A binder at this site must cover hydrophobic side chains on the target's helices while accommodating the acidic and polar groups around them. The target is an integration host factor-like helix-two turn-helix domain-containing protein from Actinomycetota, and the binder is a nanobody. All structures and outcomes here are computed, not measured.

Target sequence: MAVPVLTNEQRIAASAKAVEVRIKRAALRRQLKESQISFNDVLAVAESDDIVSGMRVVTILESLPGIGKVKAATLMETCEIAFSRRMKGLGTTQAQKLRIALNGRAS

Starting nanobody: EVQLVESGGGLVQPGRSLTLSCAASGFTVSDYNMGWYRQAPGKQRELVAAIIQIFTNYADSVKGRFTISRDNAKNSIYLQMNSLRPEDTALYYCAARRYGGDEPDYWGQGTQVTVSS

A model of the two together, with the target as the first chain:
């Protein structure tokens, strides 16, 4: 029986994917911090982008201007969202609660 | 003056393809979240596809069939529509939304797409 061997191309492809994930997530965090993308935009993108849908909700919140770790944790508790929740697991009601809480800060 | 001008609509048979174009003037498309919306008779306008920074988003009904793209040199966006269905019949609009905005700031006049046997 021949032993399955990962080709050099397969190893390179796996490493390239990991790099792509890191780059896209870093870009998203920067764009959130710089107000180039909104929380509502991230909700929409997560429906179509597996890299974004796999990010933790708290990480997205911490990346918003004026929201640090304490404020992000408070938002998660207030909206009854488990701290480890990822964007793909965010329920419609929880997403709406976050939208309302975040929009209230804009005024 | 800001303008968004859509073109490429028409009458096509089911299963065929169309490419919609939207030429922007008065602003740079890369500075905005650009998108395609559609409105069928008697229905609310819905998002079809959007470019949000380096990310794209599609309505579930068009995923795998439609592709949005941007050409910064021509200051334009496009919607490639493949495997068209009768339910894709609608007036298609190009729209530009400012960063942080909830709704588009600028809209085109729309181009009609009709998919019928």
């Amino acid at each position: 029986m021949a032993v399955p061997v990962l080709t050099n191309e397969q190893r390179i492809a796996a490493s390239a994917k990991a790099v792509e994930v890191r780059i896209k997530r870093a870009a998203l965090r920067r764009q959130l911090k710089e107000s180039q993308i909104s929380f509502n935009d991230v909700l929409a993108v997560a429906e179509s982008d597996d890299i974004v849908s796999g990010m933790r909700v708290v990480t997205i919140l911490e990346s918003l201007p004026g929201i640090g770790k304490v404020k992000a944790a408070t938002l998660m508790e207030t909206c009854e969202i488990a701290f480890s929740r990822r964007m793909k697991g965010l329920g419609t009601t929880q997403a709406q609660k976050l939208r309302i809480a975040l929009n209230g800060r804009a005024s | 003056e800001v303008q968004l001008v859509e073109s490429g609509g028409g009458l096509v048979q089911p299963g065929r393809s169309l490419t919609l174009s939207c030429a922007a003037s008065g602003f740079t498309v890369s500075d905005y979240n650009m998108g395609w919306y559609r409105q069928a008779p008697g229905k609310q306008r819905e998002l079809v596809a959007a470019i949000i920074q380096i990310f794209t988003n599609y309505a579930d009904s068009v995923k795998g069939r439609f592709t949005i793209s941007r050409d910064n040199a021509k200051n334009s966006i496009y919607l490639q529509m493949n495997s068209l269905r009768p339910e894709d019949t609608a007036l298609y609009y190009c729209a530009a939304r400012r960063y942080g905005g909830d709704e588009p700031d600028y809209w085109g006049q729309g181009t009609q797409v009709t998919v019928s046997s």

Numbering is sequential along each chain, not by an antibody scheme. Each mutant is made from the incumbent, the best design so far.

## Ile52His + Tyr99Asn

The binder's CDR2 Ile52 rests against target Ile37, Asp41 and Val45, and its CDR3 Tyr99 against target Gln36. Is Ile52His + Tyr99Asn a predicted upgrade or downgrade?

A downgrade, with no reliable docking. Histidine may be too polar for this patch, but the two mutations' effects cannot be separated.

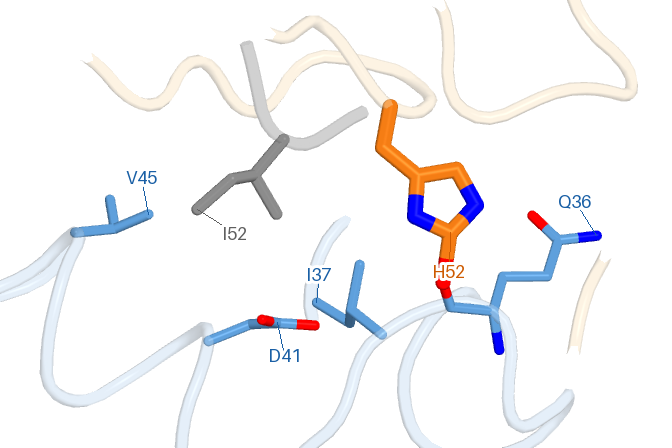
Ile52His near target Ile37, Asp41 and Val45, with the old side chain gray, the new orange and target residues blue. Only one of the repeated predictions is pictured each time, with dashes for its possible hydrogen bonds; the description keeps to bonds found in a majority of the models.

## Ile54Phe

Binder Ile54, in CDR2, grazes target Lys24, Ala27 and Gln31. Is Ile54Phe expected to bind better than the incumbent?

No, it ranks lower, and its placement is uncertain. The ring may be too bulky beside this helix.

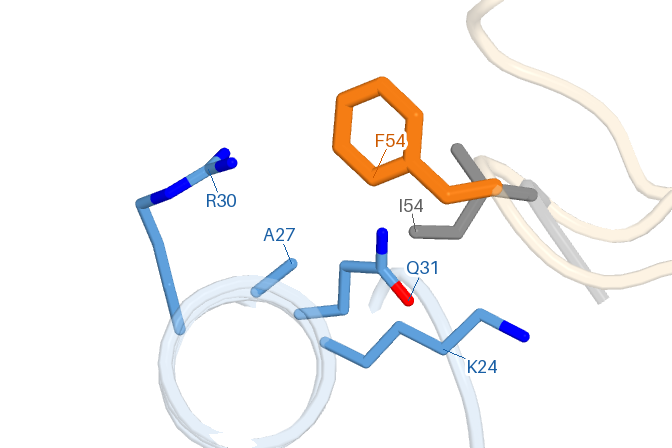
Ile54Phe near target Lys24, Ala27, Arg30 and Gln31.

## Ile52Tyr

Ile52Tyr replaces the binder's aliphatic contact with target Ile37, Asp41 and Val45. Does the modelled binder become less sticky?

Yes, less sticky, with no dependable binding geometry. Tyrosine's large ring probably fits poorly where isoleucine sits.

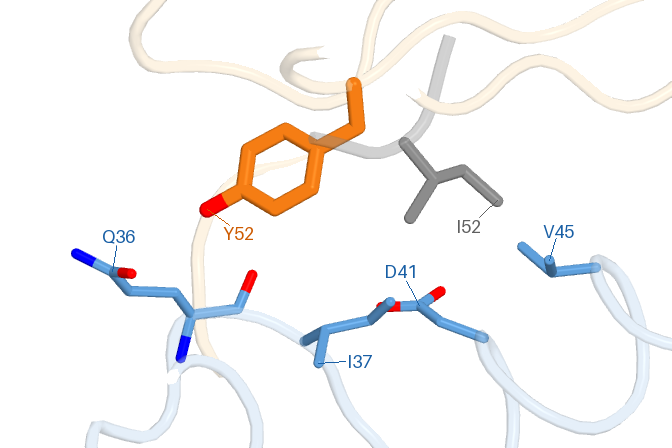
Ile52Tyr, laid onto the incumbent's pose, near target Ile37, Asp41 and Val45.

## Phe55Trp + Arg97Tyr

The binder's CDR2 Phe55 nestles among target Lys24, Leu28, Val45, Asp49 and Val52, while CDR3 Arg97 forms a salt bridge with target Asp41. Does Phe55Trp + Arg97Tyr upgrade or downgrade predicted binding?

It downgrades it, and no convincing complex emerges. Tryptophan may crowd the patch, and neutral tyrosine cannot form the bridge; either could matter.

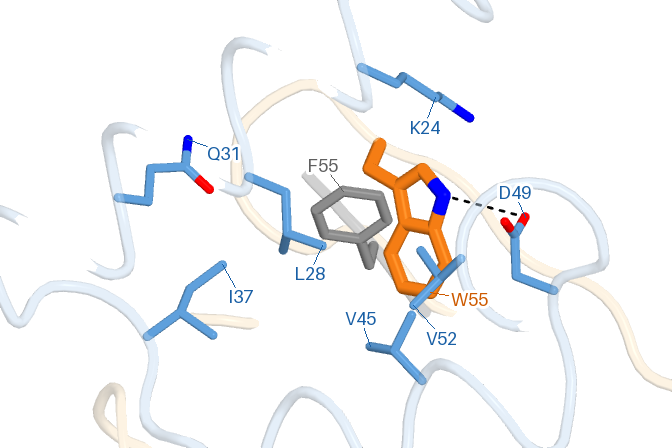
Phe55Trp among target Lys24, Leu28, Val45, Asp49 and Val52.

## Ile52Val + Phe55Tyr

Binder Ile52 and Phe55 both touch target Val45. Should Ile52Val + Phe55Tyr bind better than the incumbent?

No, it is predicted to bind more poorly, with unresolved contacts. Shortening isoleucine may leave a gap, or tyrosine may bury an unpaired hydroxyl.

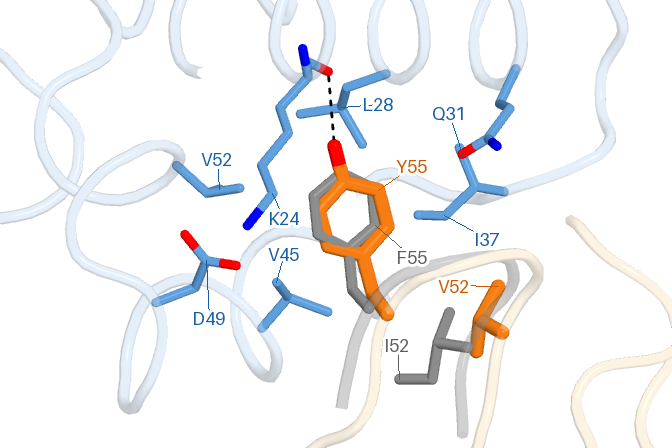
Ile52Val + Phe55Tyr near target Leu28, Ile37, Val45 and Val52.

## Gln53Pro + Tyr99Lys

The binder's CDR2 Gln53 meets target Gln31 and Gln36, hydrogen-bonding to the latter's backbone; binder Tyr99 also touches that residue. Does Gln53Pro + Tyr99Lys reduce predicted stickiness?

Yes, and the mutant cannot be placed reliably. Proline's lack of a side-chain amide may contribute, as may lysine's added charge.

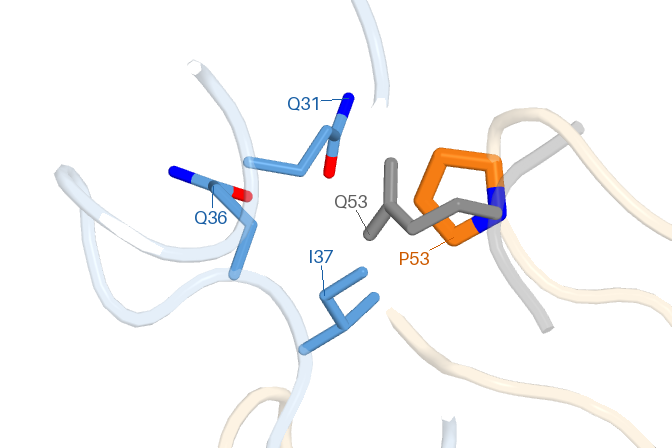
Gln53Pro near target Gln31, Gln36 and Ile37.

## Ile52Met + Gln53His

Binder Ile52 and Gln53 lean on neighboring target residues, Ile37 and Gln36. Is Ile52Met + Gln53His a computed step up or down?

A step down, without a trustworthy pose. Flexible methionine may pack less snugly, or histidine may miss glutamine's hydrogen bond.

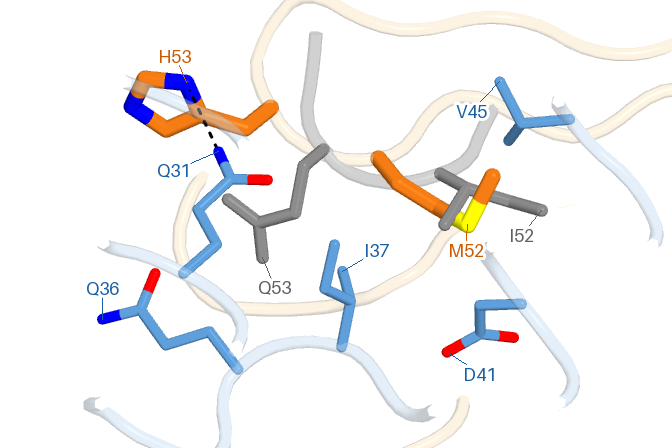
Ile52Met + Gln53His near target Gln31, Gln36, Ile37, Asp41 and Val45.

## Ile54Val + Asn57Asp

In CDR2, Ile54 skims the target, while Asn57 touches target Ala44 and hydrogen-bonds to target Ser48. Is Ile54Val + Asn57Asp the better predicted binder?

No, the poorer one, and its contacts are uncertain. Aspartate may be repelled by target Glu47, though valine could also contribute.

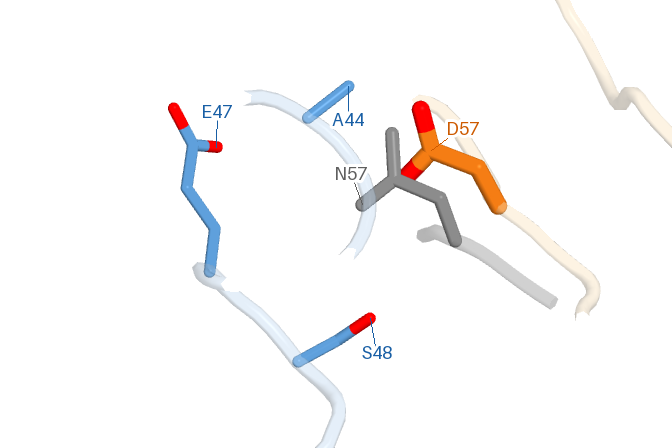
Asn57Asp near target Ala44, Glu47 and Ser48.

## Tyr99Pro + Gly100Gln

The incumbent is still the starting design, whose CDR3 Tyr99 contacts target Gln36 while Gly100 brushes target Ser35 and Ser38. Does Tyr99Pro + Gly100Gln make it less sticky?

No, it is predicted to be far stickier and becomes the incumbent. Binder Pro99 keeps the contact with target Gln36, and binder Gln100 hydrogen-bonds to target Ser35's backbone. Proline may stiffen the loop while glutamine supplies reach, but the credit belongs to the pair.

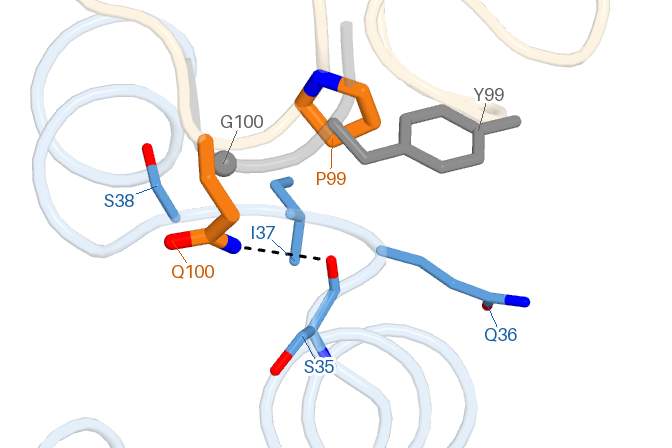
Tyr99Pro + Gly100Gln near target Ser35, Gln36, Ile37 and Ser38.

## Asn33Arg + Asn57Tyr

The binder's CDR1 Asn33 hydrogen-bonds to target Asp41, and its Asn57 to target Ser48. Is Asn33Arg + Asn57Tyr a predicted upgrade or downgrade?

An upgrade, and both mutations carry forward. Binder Arg33 only grazes target Asp41, while binder Tyr57 lies against target Ala44 and Glu47. Elsewhere on the binder, Ile52 loses some packing and Gln53 its hydrogen bond. These contacts do not explain the gain, although added positive charge may suit the acidic surface.

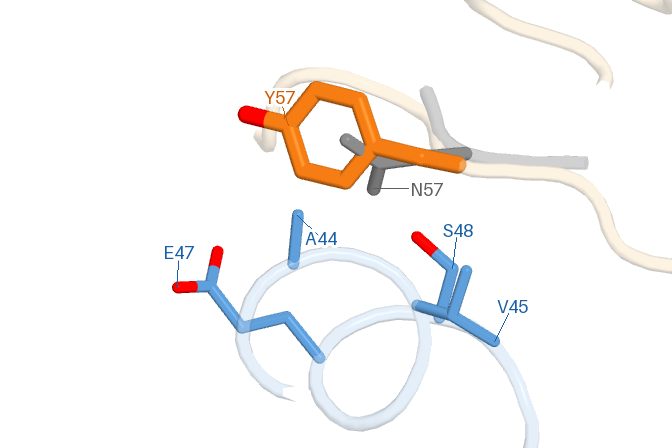
Asn57Tyr near target Ala44, Val45, Glu47 and Ser48.

## Phe55Leu

Binder Phe55 now sits against target Lys24, Leu28, Val45 and Val52. Is Phe55Leu modelled as a better binder than the incumbent?

No, a far poorer one. The nanobody shifts, with Leu55 meeting target Leu28, Ile37, Val42 and Val45. Binder Arg33 gains a salt bridge to target Asp41, but binder Ile52 leaves target Ile37. The broad phenyl ring probably holds an orientation that leucine cannot.

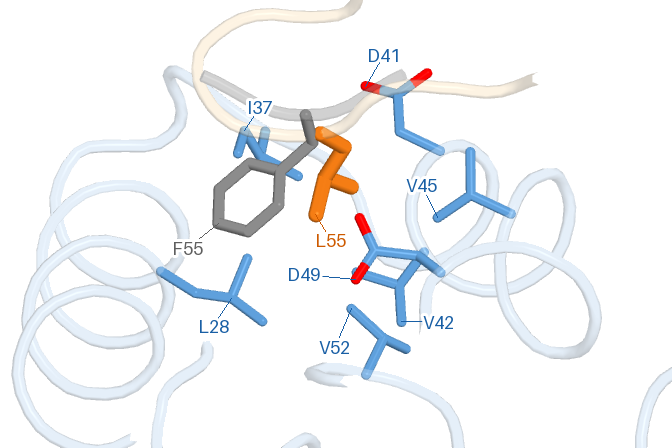
Phe55Leu among target Leu28, Ile37, Val42 and Val45.

## Tyr57Asn + Arg97Tyr

Binder Tyr57 touches target Ala44 and Glu47, and binder Arg97 pairs with target Asp41. Is Tyr57Asn + Arg97Tyr expected to be less sticky?

Yes, much less, with no credible docking. Losing the salt bridge is a plausible cause, though this pair alone cannot establish it.

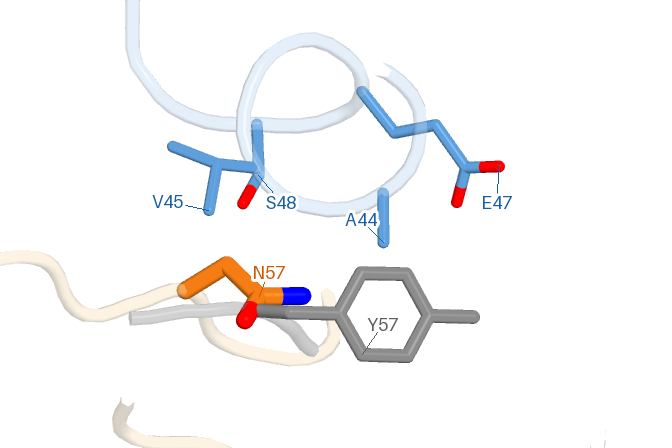
Tyr57Asn near target Ala44, Glu47 and Ser48.

## Ile54Pro + Arg97Gly

Binder Ile54 now rests on target Lys24, while binder Arg97 bridges to target Asp41. Does Ile54Pro + Arg97Gly move predicted binding up or down?

Far down, leaving the pose undetermined. Glycine removes the charge and proline may distort CDR2, so either could be responsible.

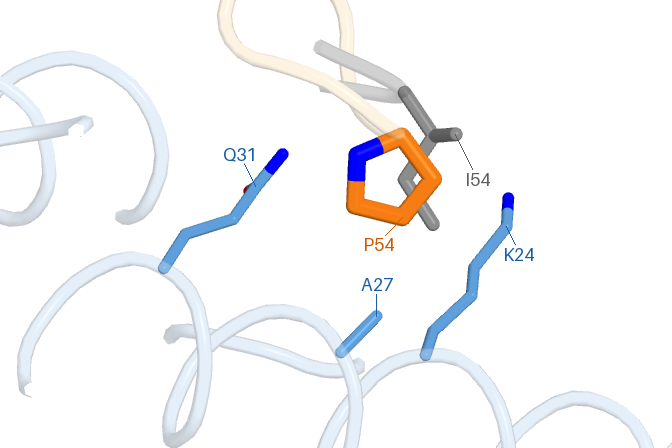
Ile54Pro near target Lys24, Ala27 and Gln31.

## Arg33Asn + Pro99Tyr

Binder Arg33 lightly touches target Asp41, and binder Pro99 meets target Gln36. Is Arg33Asn + Pro99Tyr predicted to outbind the incumbent?

No, it ranks far lower. Both replacements keep similar contacts, and binder Ile52 and Gln53 even regain their lost interactions. Contacts therefore do not explain the drop; reduced charge or loop rigidity might.

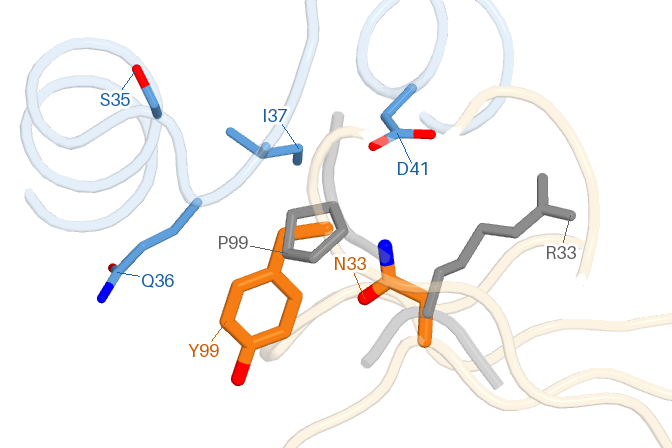
Arg33Asn + Pro99Tyr near target Ser35, Gln36, Ile37 and Asp41.

## Arg33Val + Gln53Pro

Binder Arg33 sits near target Asp41, and binder Gln53 against target Gln31 and Gln36. Does Arg33Val + Gln53Pro lower computed stickiness?

Yes, greatly, and no reliable complex results. Lost positive charge, a constrained CDR2 backbone or both may be to blame.

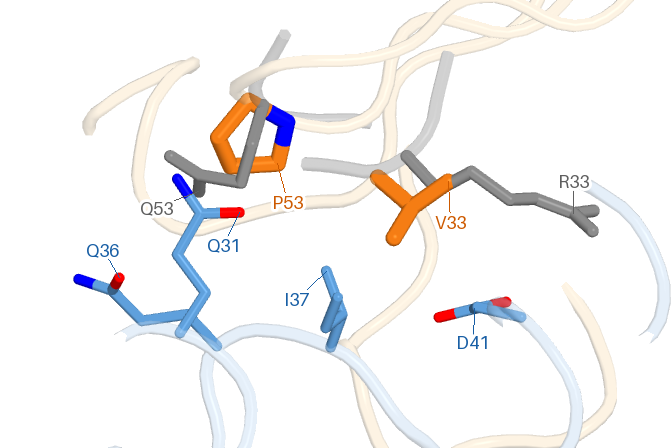
Arg33Val + Gln53Pro near target Gln31, Gln36, Ile37 and Asp41.

## Tyr57Asn

Binder Tyr57 lies against target Ala44 and Glu47. Is Tyr57Asn alone a predicted upgrade or downgrade?

An upgrade, and the new incumbent. Binder Asn57 touches target Ala44, while target Asp41 gains a salt bridge from binder Arg33 and packing from binder Ile52. The smaller side chain may let the nanobody seat better.

This mutant differs from the Tyr99Pro + Gly100Gln design only by Asn33Arg, isolating that mutation as beneficial. It also points to Arg97Tyr as the harmful half of Tyr57Asn + Arg97Tyr.

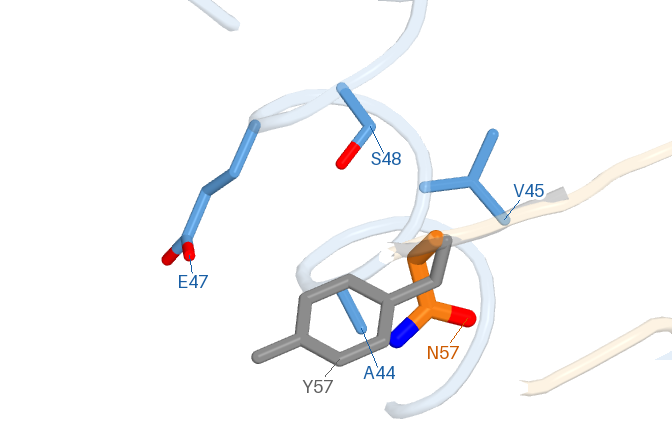
Tyr57Asn beside target Ala44, Val45, Glu47 and Ser48.

## What the predictions favor

The best design overall carries Asn33Arg + Tyr99Pro + Gly100Gln and is predicted to bind far better than the start, with a confidently modelled interface.

Its sequence: EVQLVESGGGLVQPGRSLTLSCAASGFTVSDYRMGWYRQAPGKQRELVAAIIQIFTNYADSVKGRFTISRDNAKNSIYLQMNSLRPEDTALYYCAARRPQGDEPDYWGQGTQVTVSS

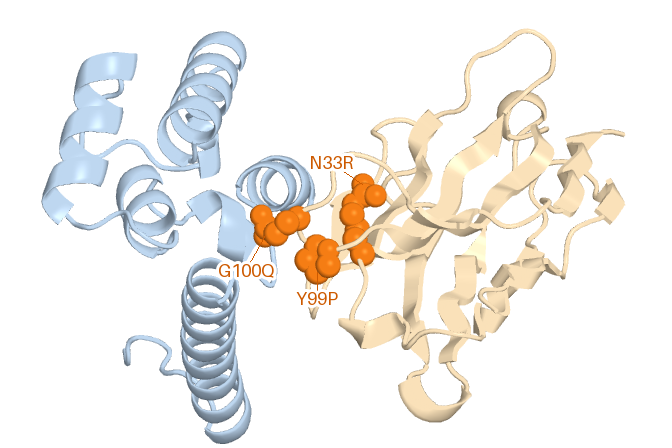
The final complex, target pale blue and binder pale orange, with side chains that differ from the start as orange spheres.

The predictions favor a closely fitted hydrophobic center: binder Phe55 against target Lys24, Leu28, Val45 and Val52, and aliphatic binder Ile52 against target Ile37. Beside it, they favor positive charge, with binder Arg33 and Arg97 both pairing with target Asp41.

At the target's Ser35 and Gln36 loop, they favor binder Pro99 and Gln100 together, alongside Gln53. At the other edge, small, neutral binder Asn57 suits target Ala44, while binder Tyr58's backbone hydrogen-bonds to target Ser48, and framework Lys63 to target Glu47's backbone.

On the binder, they argue against aromatic bulk at 52, 54 or 57, leucine at 55, and losing Arg97. Proline at 53 or 54 and aspartate at 57 also look best avoided, though that evidence comes only from paired mutations.